Biochemist: The target is a bacterial DUF2493 domain-containing protein, possibly just one domain of it: MRILITGATTWHDDEAIRRELSKLGRAGTVVTGDTPGIDALAISVARELGFEVVPMKKNRADYRAFPGEGWKGLNVRMLETGVDLVLAFHADFDTPGCARGTRHAVELAQSAGIEVRVCRS

The starting nanobody, numbered sequentially along its chain, is: QWQLVESGGGLVQAGGSLRLSCTASGFTFSRYSMGWYRQTAGNEREWVAFINRRGSTNYADSVKGRFTISRDNAKNTVYLQMNSLKPEDTAVYYCAAGLIPDKGLDDLVKYWGQGTPVTVSS

The predicted pose of the binder on its target:
């Protein structure tokens, strides 16, 4: 099972991440970005729980596909690795003008028929 | 080596029906959205229909109500049932696989089939 974890760069609640990963009942692979906040916490918690972790960075192909918005390219590439589930952690997910990157990943996943779970708290 | 192989094209009279099939190998079919595109000589490919991994569908306005896309993940196959065919449906039909659906599917298509010609005579 391959899980994309995404969310706020200000996310600090590692227990929320642990709780959601523990619900899966088995280890698998966690895909993340490579930024502070959610990505850094997800890497630490997932390794603690016995998941394989695949952190990914934006690259030239992302910027080529989405000029000026390489983060969209990274979201696409992460989902294309074969993601089965997206876990999104963002307190402001429902706030207009907030959570652009997280919302982009969630909306892409929903359109592709990938399961999504959003944790606001 | 991945493959998408279309079949079921041919010559049919207006008002008739055809069923196109596209069989995939070399990648995990059930994880992709599948689509159909068509192309006439000298024109860009035109999106026709897509189906995501959970079976949710969408259609171009020109074919809505006449064409039905479906998939069988056990057979790694996507289908396009084309009913009430018109001469303007004449084209080469291409199967496509991509992760991200509908708008910009052609920009995010990962695998293209070789095409199967469909001719609708009046």
């Amino acid at each position: 099972m391959r899980i994309l974890i995404t969310g706020a760069t200000t996310w600090h609640d590692d227990e929320a991440i642990r709780r959601e990963l523990s619900k899966l009942g088995r280890a698998g692979t966690v895909v993340t970005g490579d930024t502070p906040g959610i990505d850094a916490l997800a890497i630490s918690v997932a390794r603690e729980l016995g998941f394989e972790v695949v952190p990914m960075k934006k690259n030239r192909a992302d910027y080529r596909a989405f000029p000026g918005e390489g983060w969209k390219g990274l979201n696409v590439r992460m989902l294309e690795t074969g993601v089965d589930l997206v876990l999104a952690f963002h307190a402001d997910f429902d706030t207009p003008g907030c959570a652009r990157g997280t919302r982009h990943a969630v909306e892409l996943a929903q359109s592709a028929g990938i399961e999504v779970r959003v944790c606001r708290s | 080596q991945w493959q998408l192989v279309e079949s079921g094209g041919g010559l049919v009279q207006a008002g008739g029906s055809l069923r196109l099939s596209c069989t995939a190998s070399g990648f995990t079919f059930s994880r992709y959205s599948m689509g159909w595109y068509r192309q006439t000589a000298g024109n860009e490919r035109e999106w026709v229909a897509f189906i995501n991994r959970r079976g949710s569908t969408n259609y171009a306005d020109s074919v809505k109500g006449r064409f039905t896309i479906s998939r069988d993940n056990a057979k790694n196959t996507v289908y396009l049932q084309m009913n009430s065919l018109k001469p303007e449906d004449t084209a080469v039909y291409y199967c496509a696989a991509g992760l991200i659906p509908d708008k910009g599917l052609d920009d995010l298509v990962k695998y293209w089939g070789q095409g199967t010609p469909v001719t609708v005579s009046s």

Structural biologist: All structures and effects on binding here are predictions, and none has been tested experimentally.

Biochemist: What does R31K, in CDR1, do?

Structural biologist: It scores above the starting design and becomes the parent. Like arginine, lysine hydrogen-bonds to the backbone of target Gly82 and forms a salt bridge with target Asp84. It packs less against the glycine, so the contacts don't explain the gain.

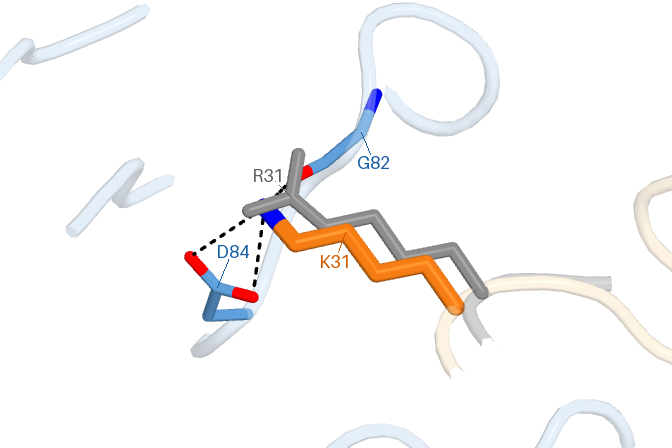
R31K beside target Gly82 and Asp84, with the old side chain gray, the new one orange and target residues blue. In every panel, a dashed line is a polar contact in that particular model; the text follows the consensus of the predictions, so the two can differ.

Biochemist: And F50R, in CDR2?

Structural biologist: The modelled interaction gets stronger, so the parent now carries both mutations. Phenylalanine only grazes target Ser111, whereas arginine hydrogen-bonds to that helical residue's backbone. The new bond probably outweighs the packing lost between binder Ile100 and target Leu108.

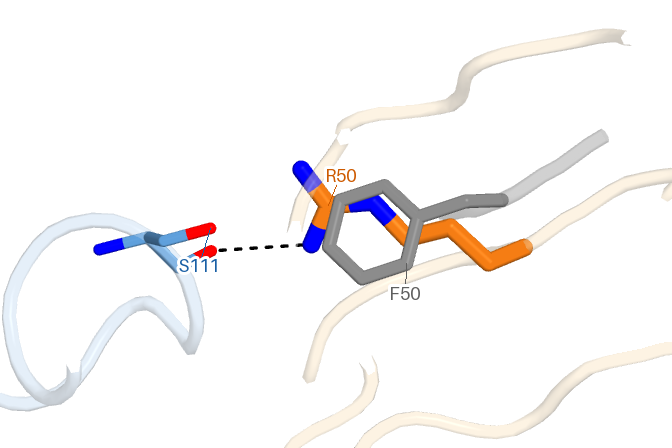
F50R with target Ser111.

Biochemist: How does L99Y fare in CDR3?

Structural biologist: It scores below the parent. Leucine rests against Val76, Leu79 and Glu80 on a target helix, while tyrosine lies against target Glu80 and Gly82. Binder Ile100 picks up hydrophobic contacts, but binder Lys31 loses its hydrogen bond to Gly82, and binder Arg53 its salt bridge to target Asp84. The larger ring may push these polar contacts out of register.

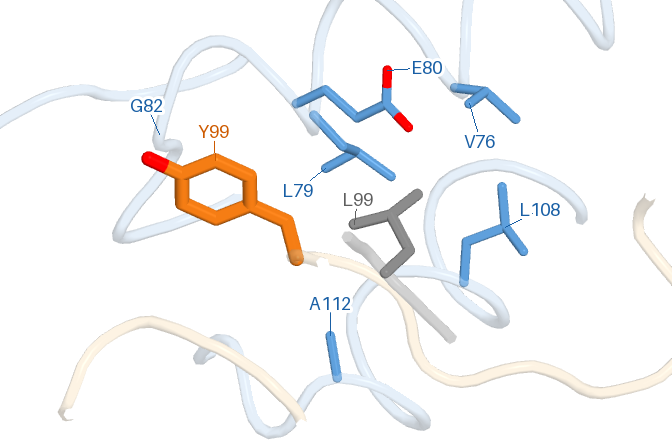
L99Y among target Val76, Leu79, Glu80 and Gly82.

Biochemist: What about I100F, next door?

Structural biologist: That mutant scores far below the parent. Neither side chain holds a steady contact with the target, but binder Leu99 loses its packing against target Val76. The ring may disturb how CDR3 sits.

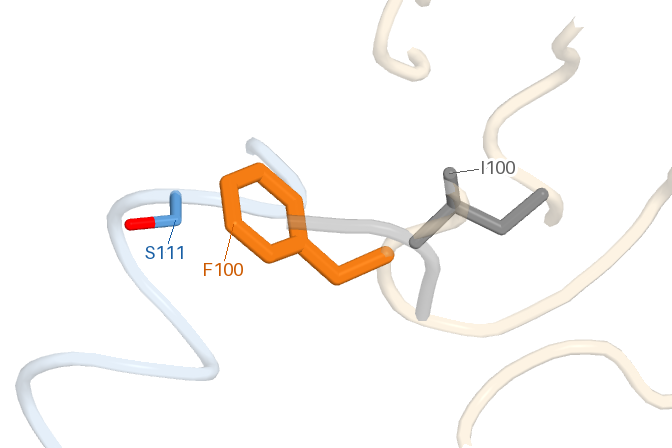
I100F with target Ser111.

Biochemist: What happens with N52D, in CDR2?

Structural biologist: The modelled interaction gets much weaker. Asparagine hydrogen-bonds to the backbone of target Ser111 and packs against target Ala112; aspartate only rests on target Gly113. Although similar in size, aspartate lacks the amide's hydrogen-bond donor, and its negative charge probably suits backbone carbonyls poorly.

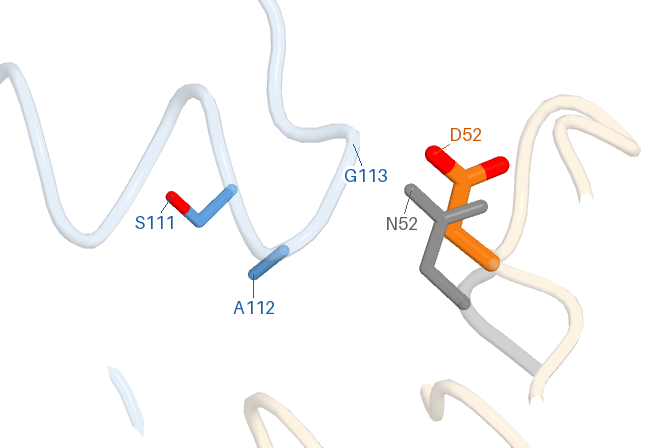
N52D beside target Ser111, Ala112 and Gly113.

Biochemist: And Y32H, in CDR1?

Structural biologist: It scores about level with the parent, which stays unchanged. Tyrosine packs against target Glu80 and hydrogen-bonds to its backbone, while histidine makes no lasting contact. Those tyrosine contacts apparently bring little net benefit.

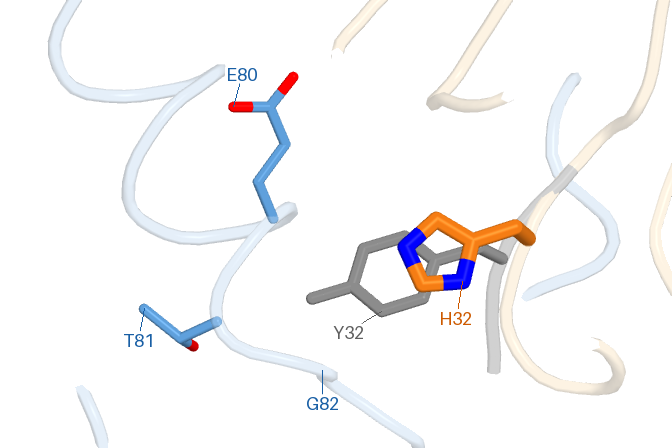
Y32H with target Glu80, Thr81 and Gly82.

Biochemist: Back in CDR2, what does N52S do?

Structural biologist: It falls far below the parent. The mutant cannot be placed reliably on the target, so its contacts are unknown. Serine can donate a hydrogen bond, but may be too short to reproduce asparagine's fit against target Ser111 and Ala112.

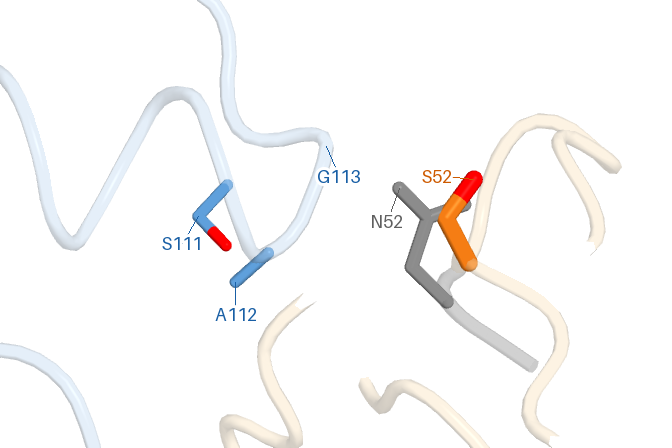
N52S with target Ser111, Ala112 and Gly113.

Biochemist: How about R54N, in the same loop?

Structural biologist: The modelled interaction weakens. Arginine lies against Gly113 in a target loop and hydrogen-bonds to its backbone. Asparagine merely brushes that glycine, which suggests that a polar group needs enough reach to be useful here.

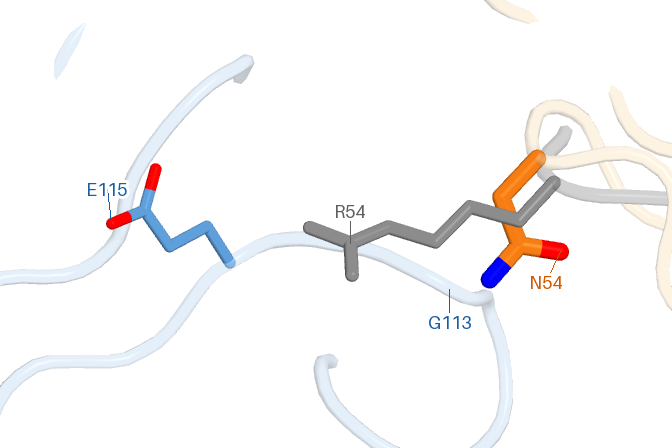
R54N with target Gly113 and Glu115.

Biochemist: What comes of N52P?

Structural biologist: This mutant scores far below the parent, with no dependable binding arrangement. Proline has no donor to replace asparagine's bond to target Ser111, and its ring constrains the backbone, which could also distort CDR2.

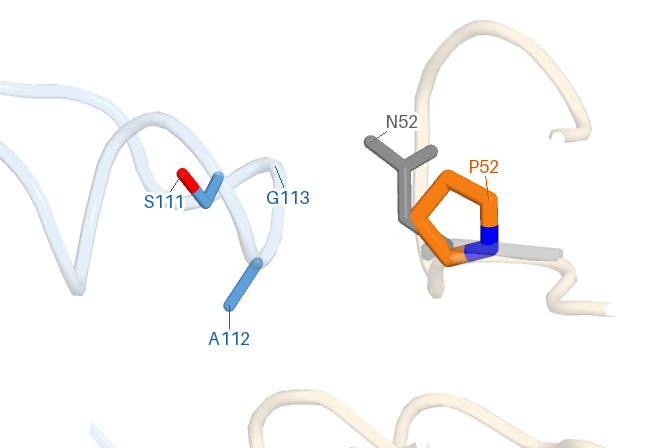
N52P with target Ser111, Ala112 and Gly113.

Biochemist: And K31H, in CDR1?

Structural biologist: It scores below the parent. Lysine engages target Gly82 and Asp84, while histidine keeps hold of neither. Being shorter and mostly uncharged at neutral pH, it probably cannot supply the salt bridge that both lysine and arginine make.

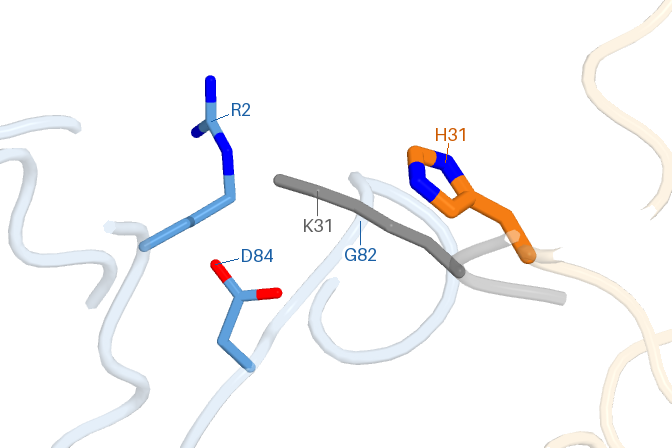
K31H with target Arg2, Gly82 and Asp84.

Biochemist: What does R54Y do in CDR2?

Structural biologist: The modelled interaction becomes much weaker. Arginine's contacts with target Gly113 give way to an uncertain placement of the binder. Tyrosine is longer than asparagine, so size alone seems insufficient; flexibility or positive charge may matter too.

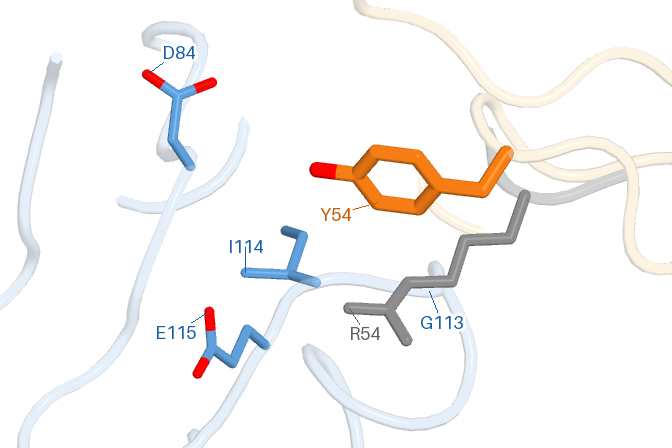
R54Y with target Asp84, Gly113, Ile114 and Glu115.

Biochemist: And its neighbor, R53T?

Structural biologist: That lands far below the parent. Arginine hydrogen-bonds to the backbone of target Val83, pairs with target Asp84, and packs against target Gly113 and Ile114, tying two loops together. The mutant has no trustworthy pose, but a short, neutral threonine is unlikely to span that gap.

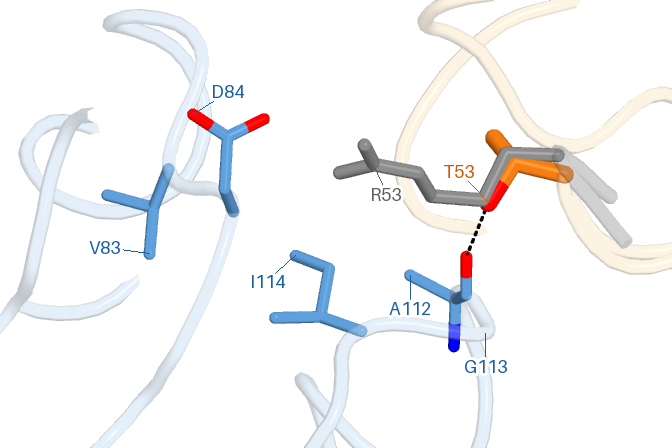
R53T with target Val83, Asp84, Gly113 and Ile114.

Biochemist: What about R53K?

Structural biologist: It also scores far below the parent. Lysine still touches target Gly113, and its backbone hydrogen-bonds to that of target Ala112, but the contacts with target Val83, Asp84 and Ile114 disappear. Charge alone seems inadequate: the site probably needs arginine's flat guanidinium group, which donates hydrogen bonds in several directions.

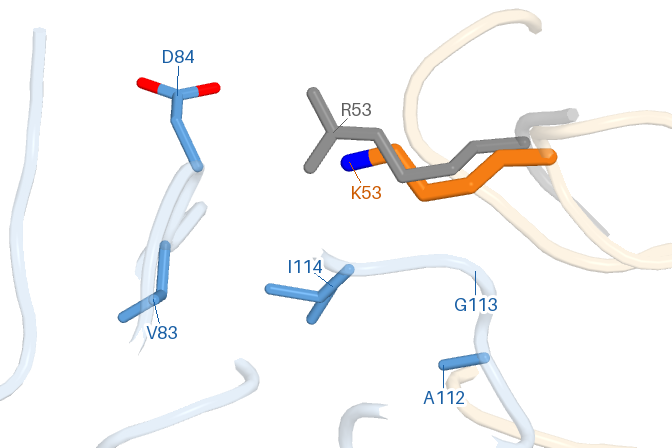
R53K with target Val83, Asp84, Ala112, Gly113 and Ile114.

Biochemist: How does L108N, in the binder's CDR3, turn out?

Structural biologist: The modelled interaction gets weaker. Leucine packs against target Val76, whereas asparagine finds no stable partner. A polar amide is probably a poor match for that hydrophobic spot on the helix.

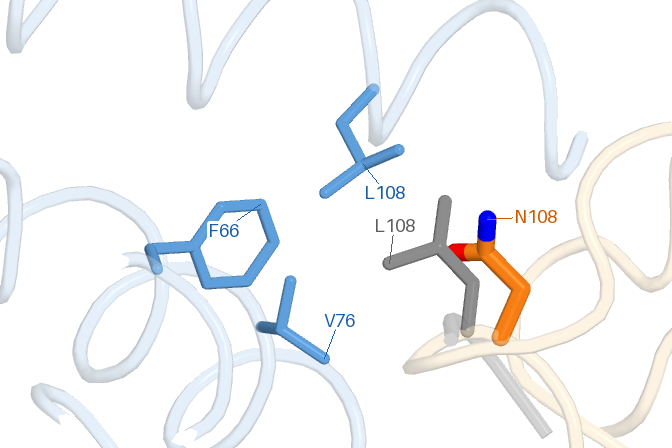
Binder mutation L108N with target Phe66, Val76 and Leu108.

Biochemist: And Y32F, in CDR1?

Structural biologist: It scores above the parent and is kept. Removing the hydroxyl gives up the backbone hydrogen bond to target Glu80, and the ring now only skims that residue, so these contacts don't explain the gain. Since histidine loses the bond without improving, a nonpolar ring may simply sit better within the binder.

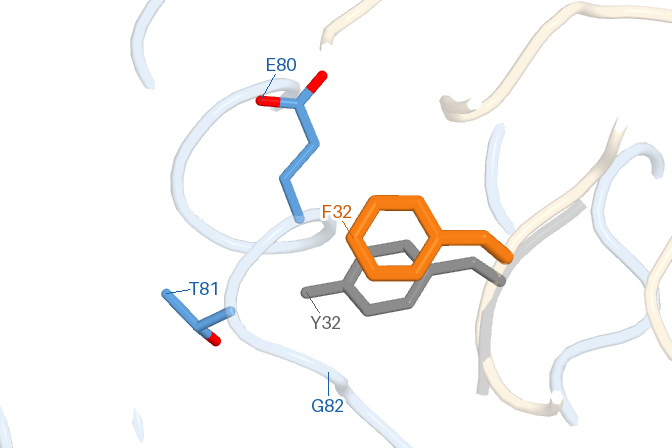
Y32F with target Glu80, Thr81 and Gly82.

Biochemist: Which design comes out best overall?

Structural biologist: The one carrying R31K, Y32F and F50R. It scores far above the start, and its interface is predicted with confidence: QWQLVESGGGLVQAGGSLRLSCTASGFTFSKFSMGWYRQTAGNEREWVARINRRGSTNYADSVKGRFTISRDNAKNTVYLQMNSLKPEDTAVYYCAAGLIPDKGLDDLVKYWGQGTPVTVSS

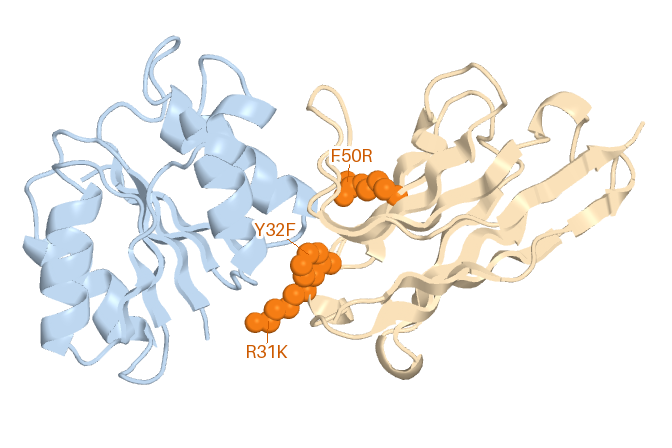
The final complex, with the target pale blue, the binder pale orange and the R31K, Y32F and F50R side chains as orange spheres.

Biochemist: So what does this target want from a binder?

Structural biologist: The predictions favor hydrogen-bond donors that reach its exposed backbone, with positive charge near target Asp84. Binder Asn52, at target Ser111, and binder Arg53, spanning two target loops, appear central, since every replacement tried scores far lower. Binder Arg50 also bonds to Ser111, and binder Arg54 is preferred beside target Gly113, although in the final design it only packs there. In CDR1, lysine does best at 31 and phenylalanine at 32.

In CDR3, the predictions favor leucines at 99 and 108 against the hydrophobic patch around target Val76. The final model also has binder Asp102 bonding to target Ser111 and binder Lys110 resting on target Glu80, though no mutation tests either.

They disfavor aromatic replacements at binder positions 54, 99 and 100, shorter side chains at 31, 53 and 54, and a polar amide at 108. Even conservative swaps such as N52D and R53K are predicted to cost a great deal of binding.